The target is a DUF1566 domain-containing protein from Burkholderiales.

Target sequence: MSHADQAATAAPAASPSLKTIPATIGAPFEGGIYAGIARGQNGQPDEHLILLPGDEKLNWDAAVAFAAAAGGRLPTRREQSLLFANLKEEFKEAWYWSGEQHEVDTDYAWYQYFYDGSQDTLRKSVAGRARAVRSIAI

Starting nanobody, numbered sequentially along the chain: EVQLVESGGGLVQAGGSLGLSCSASGLVSNLVFIGWYRQAPGKQREFVARILFDGRTKYADTVKGRFTISRDNAKNTVYLQMNSLKPEDTAVYYCSSFSYDQNNYWGQGTLVTVSS

Nothing here rests on measurement: every structure and every effect on binding is predicted.

Step 1. The binder's Arg50, in CDR2, forms a salt bridge with target Asp116 and a hydrogen bond with Ser118. True or false: compared with the starting design, changing arginine 50 to threonine makes little difference to predicted binding.

Result: False; predicted binding deteriorates, and the starting design remains the current lead. The variant cannot be placed reliably on the target. Short, neutral threonine probably cannot replace arginine's reach and charge.

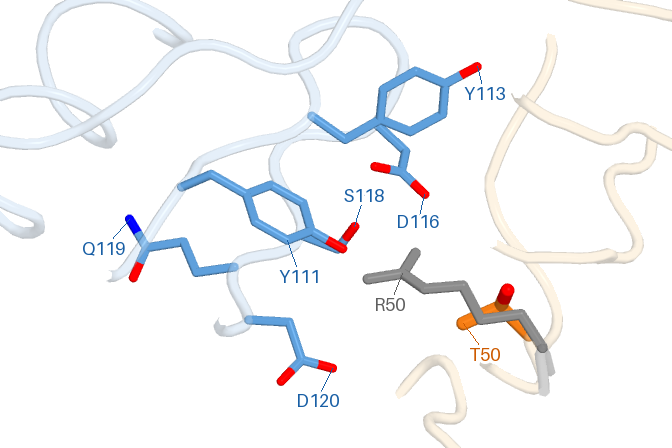
Arginine 50 to threonine near target Asp116 and Ser118, with the old side chain gray, the new one orange and target residues blue. In every panel, a dashed line is a polar contact in that particular model; only those that persist from model to model count as bonds in the text.

Step 2. The binder's Asp101, in CDR3, only grazes target Lys57. Assuming the aspartate 101 to asparagine variant were built, would it be expected to outbind the current lead?

Result: Probably not; it would fall short. Its position on the target is uncertain. So faint a contact explains little, though removing a negative charge near lysine may cost some attraction.

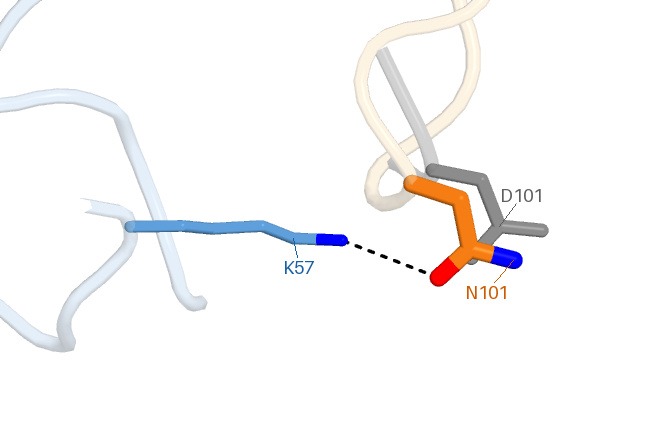
Aspartate 101 to asparagine near target Lys57.

Step 3. The binder's Phe33, in CDR1, rests against target Tyr113. Its Arg56, in CDR2, forms a salt bridge with Asp120 and hydrogen-bonds to Thr121, backbone included. Tell me whether phenylalanine 33 to isoleucine with arginine 56 to asparagine leaves predicted binding better or worse than the current lead's.

Result: Worse. No dependable binding arrangement emerges. Losing the aromatic ring, the charge or both could be responsible.

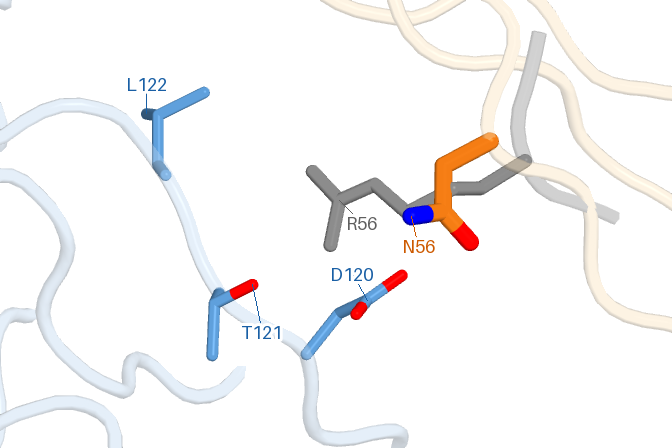
Arginine 56 to asparagine near target Asp120 and Thr121.

Step 4. The binder's Arg56 still holds target Asp120 and Thr121. Briefly: arginine 56 to leucine, and predicted binding?

Result: Impairs it, leaving the variant without a reliable placement. Leucine offers neither charge nor side-chain hydrogen bonds, which this polar stretch of target strand seems to need. The loss of Arg56 could thus account for step 3 as well.

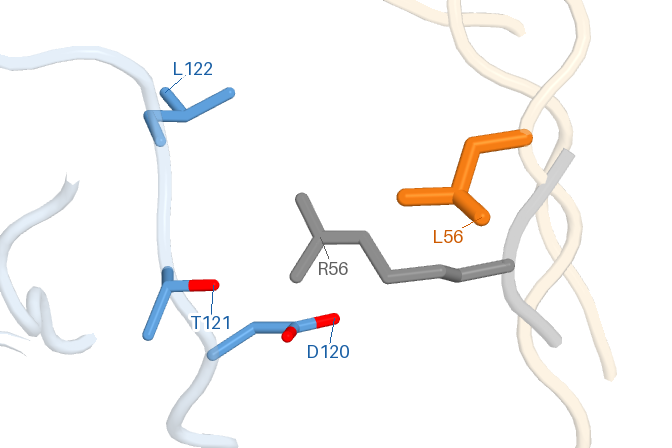
Arginine 56 to leucine near target Asp120 and Thr121.

Step 5. The binder's Lys58, in CDR2, hydrogen-bonds to the backbone of target Gln119. What is the predicted binding outcome of lysine 58 to phenylalanine?

Result: A reduction, and how the variant sits is unclear. Phenylalanine cannot donate that hydrogen bond, and it removes a positive charge near Asp120, so it probably suits this spot poorly.

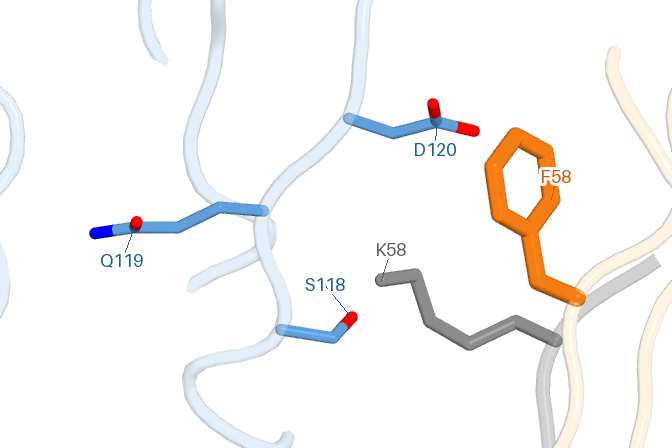
Lysine 58 to phenylalanine near target Gln119 and Asp120.

Step 6. The binder's Leu52, in CDR2, brushes target Tyr111, Asp120 and Thr121. True or false: compared with the current lead, leucine 52 to phenylalanine changes predicted binding very little.

Result: False; predicted binding improves, and this variant becomes the current lead. Phe52 lies against Asp120. The larger ring probably fills space that leucine left open, while the charged residues around it stay in place.

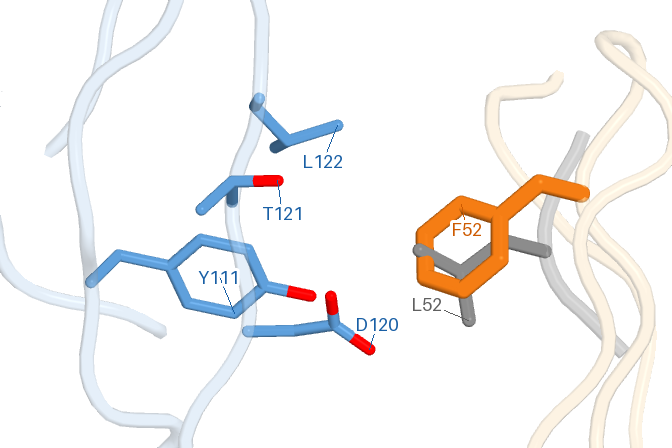
Leucine 52 to phenylalanine near target Tyr111, Asp120 and Thr121.

Step 7. In the current lead's CDR3, Gln102 lies against target Lys57 and Trp95, and Asn104 hydrogen-bonds to the backbone of Glu93. Assuming a variant with glutamine 102 to leucine and asparagine 104 to aspartate were built, would it be expected to outbind the current lead?

Result: Probably not; it would fall far short. No trustworthy model of the complex emerges. Leucine gives up a polar tip, and aspartate brings negative charge toward Glu93 while losing a hydrogen-bond donor. Either could be at fault.

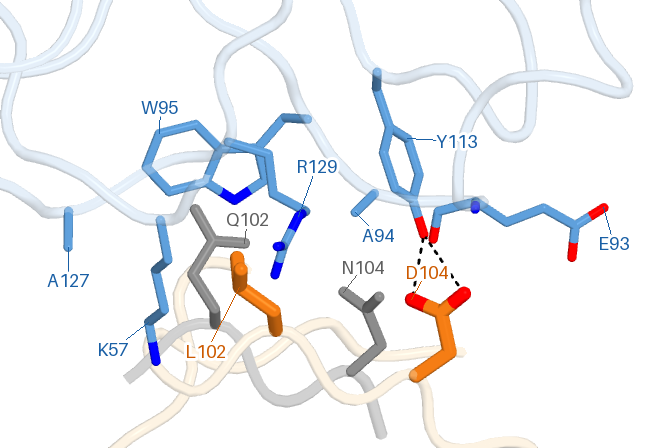
Glutamine 102 to leucine and asparagine 104 to aspartate near target Lys57, Glu93 and Trp95.

Step 8. The binder's Tyr100, also in CDR3, rests on target Val126, while Gln102 meets Lys57 and Trp95, and Asn104 bonds to Glu93. Tell me whether tyrosine 100 to valine, glutamine 102 to methionine and asparagine 104 to histidine together leave predicted binding better or worse than the current lead's.

Result: Much worse, with no reliable placement. Valine may be too small to reach Val126, and both amide side chains are gone, but the effects cannot be separated.

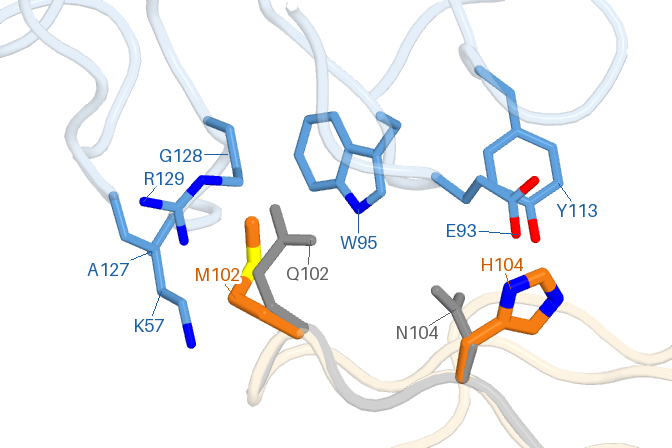
Glutamine 102 to methionine and asparagine 104 to histidine near target Lys57, Glu93 and Trp95, with the variant laid onto the earlier design's pose.

Step 9. The binder's Arg56 holds target Asp120 and Thr121, Asp101 skims Lys57, and Gln102 lies against Lys57 and Trp95. Briefly: arginine 56 to leucine, aspartate 101 to alanine and glutamine 102 to tryptophan, and predicted binding?

Result: Impairs it severely, and the binding arrangement is uncertain. Leu56 was already unfavorable alone. Removing the charge at 101 and adding bulk at 102 may compound the damage.

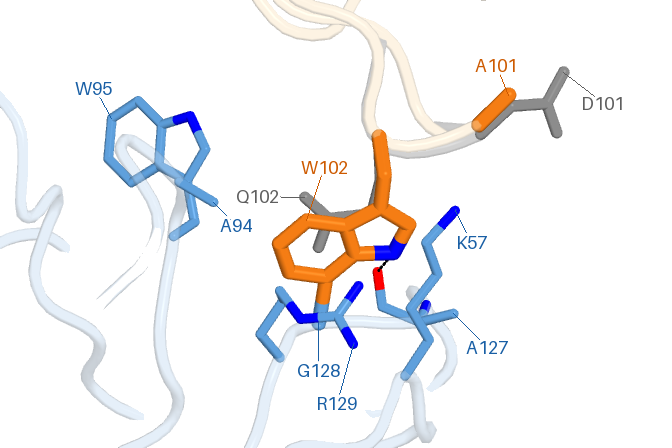
Glutamine 102 to tryptophan and aspartate 101 to alanine near target Lys57 and Trp95.

Step 10. The binder's Arg50 still pairs with target Asp116 and hydrogen-bonds to Ser118. What is the predicted binding outcome of arginine 50 to tyrosine?

Result: A large reduction, with no convincing placement on the target. Tyrosine is long and can hydrogen-bond, yet it is no substitute, which points to arginine's positive charge as important.

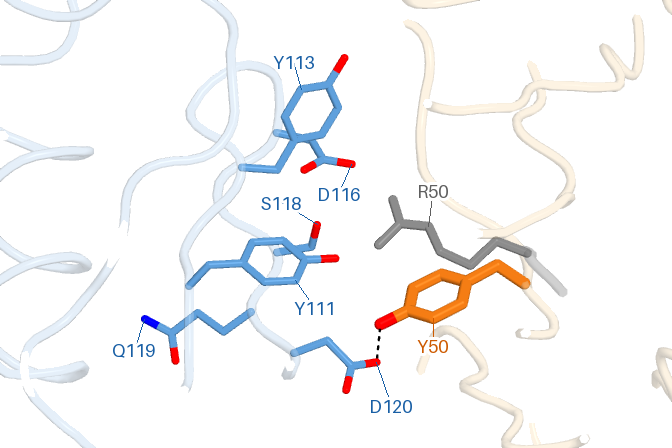
Arginine 50 to tyrosine near target Asp116 and Ser118.

Step 11. In the current lead, Phe33 has no consistent target contact, and Phe98, in CDR3, rests on target Trp95. True or false: phenylalanine 33 to tryptophan with phenylalanine 98 to leucine changes predicted binding very little.

Result: False; predicted binding improves, and both changes enter the current lead. Trp33 lies against Tyr113, and Leu98 contacts Trp95 and Tyr113. A larger ring and a smaller hydrophobic side chain may fit this aromatic surface better together, though neither can be credited alone.

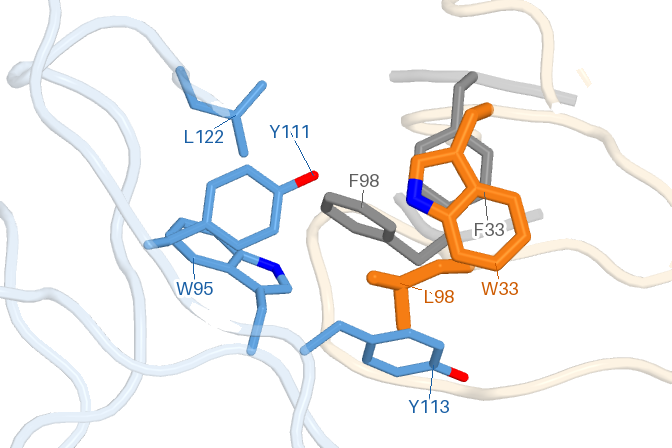
Phenylalanine 98 to leucine and phenylalanine 33 to tryptophan near target Trp95 and Tyr113.

Step 12. The binder's Lys58 now forms a salt bridge with target Asp120 as well as bonding to the Gln119 backbone. Assuming the lysine 58 to arginine variant were built, would it be expected to outbind the current lead?

Result: Most likely, yes, and it becomes the current lead. Arg58 keeps the salt bridge but drops the backbone bond. Its broad guanidinium group may pair better with the carboxylate. Together with step 5, this suggests that position 58 favors a positive charge.

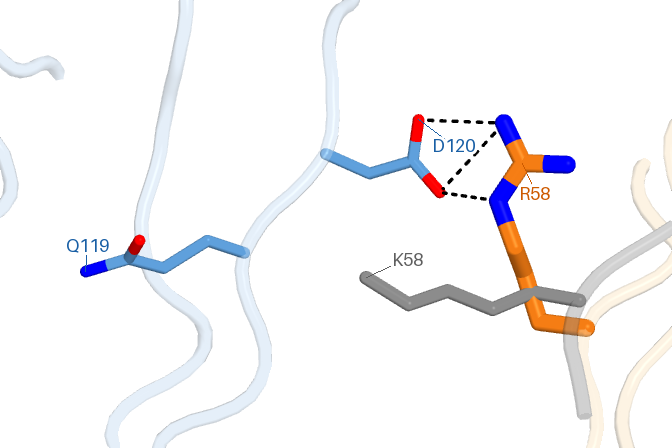
Lysine 58 to arginine near target Gln119 and Asp120.

Step 13. The binder's Val32, in CDR1, sits against target Leu122. Tell me whether valine 32 to leucine leaves predicted binding better or worse than the current lead's.

Result: Neither; predicted binding looks about equal, so valine stays. Leu32 meets the same Leu122, and either hydrophobic side chain seems to serve.

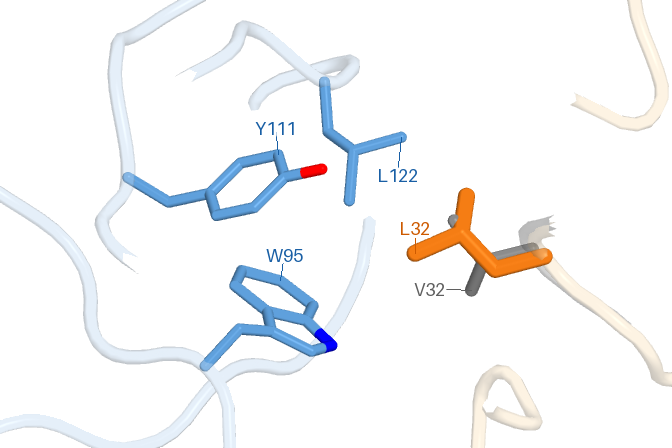
Valine 32 to leucine near target Leu122.

Step 14. The binder's Val32 contacts target Leu122, Phe53 in CDR2 has no lasting target contact, and Ser99 in CDR3 just grazes Trp95. Briefly: valine 32 to leucine, phenylalanine 53 to aspartate and serine 99 to aspartate, and predicted binding?

Result: Improves it, and all three changes join the current lead. Leu32 still meets Leu122, neither aspartate touches the target consistently, and the binder's Leu98 loses its contact with Trp95. These contacts do not explain the gain. Since Leu32 alone made no difference, one or both aspartates probably contribute, perhaps through loop shape or overall charge.

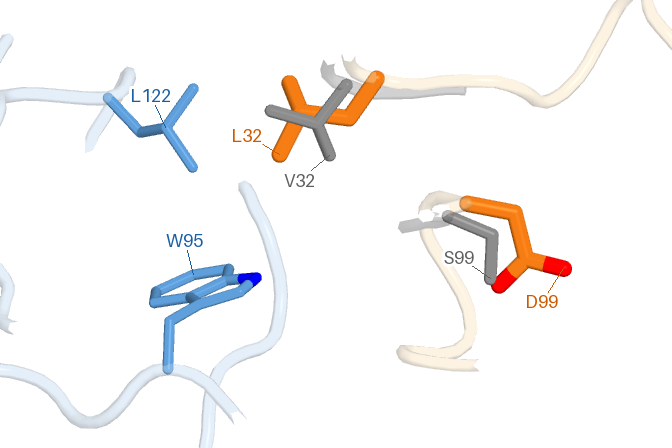
Valine 32 to leucine and serine 99 to aspartate near target Trp95 and Leu122.

Step 15. The binder's Arg50 retains its salt bridge to target Asp116 and its hydrogen bond to Ser118. What is the predicted binding outcome of arginine 50 to asparagine?

Result: A large reduction, so the current lead stands. Asn50 makes no sustained target contact. The binder's Arg58 gains a hydrogen bond to Ser118 and its Asp101 a salt bridge to Lys57, but these apparently cannot make up for the lost pairing with Asp116.

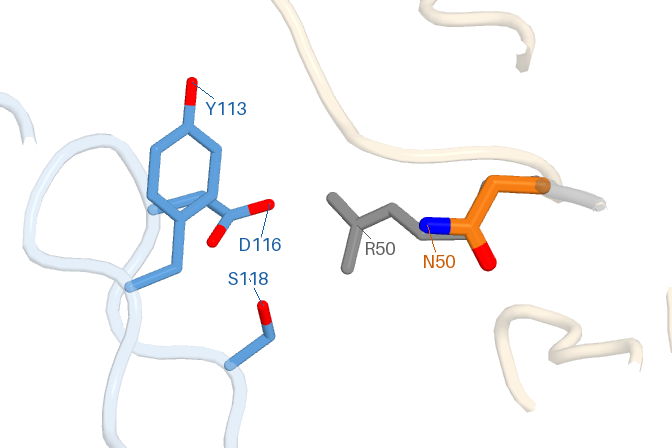
Arginine 50 to asparagine near target Asp116 and Ser118.

The best design overall comes from step 14 and carries Leu32, Trp33, Phe52, Asp53, Arg58, Leu98 and Asp99. Its interface is modelled with confidence, and it is predicted to bind far better than the starting nanobody.

Final sequence: EVQLVESGGGLVQAGGSLGLSCSASGLVSNLLWIGWYRQAPGKQREFVARIFDDGRTRYADTVKGRFTISRDNAKNTVYLQMNSLKPEDTAVYYCSSLDYDQNNYWGQGTLVTVSS

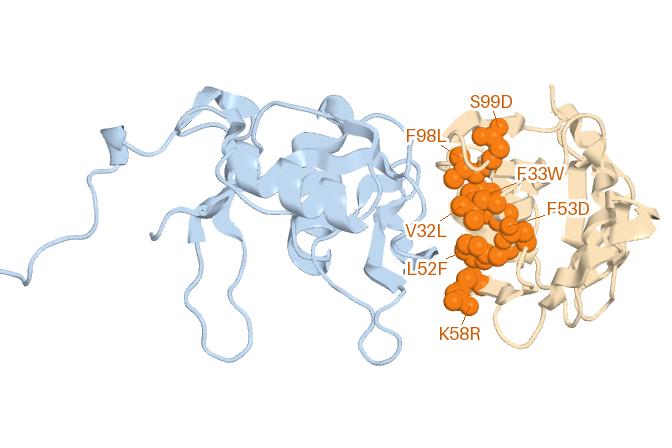
The whole final complex, with the target pale blue, the binder pale orange and side chains that differ from the start as orange spheres.

Against this target, the predictions favor positive charge in CDR2: Arg50 facing target Asp116 and Ser118, Arg56 facing Asp120 and Thr121, and Arg58 also reaching Asp120. Beside them, they prefer phenylalanine to leucine at 52.

They also favor hydrophobic cover for the target's aromatic and nonpolar side chains. The binder's Trp33 and Leu98, tested only as a pair, meet Tyr113, valine or leucine at 32 meets Leu122, and Tyr100 meets Val126. Framework residues Tyr37 and Trp106 rest on target Tyr115, with Tyr37 also hydrogen-bonding to Asp116, though neither was varied.

In CDR3, the predictions favor keeping the polar residues. In the final model, the binder's Asp101 makes a backbone hydrogen bond with target Lys57, Gln102 hydrogen-bonds to Trp95, and Asn104 to Tyr113 and the Glu93 backbone. The evidence for positions 100, 102 and 104 comes only from combined changes. The changes to avoid are neutral replacements at 50, 56, 58 or 101, and replacing several of these CDR3 contacts at once.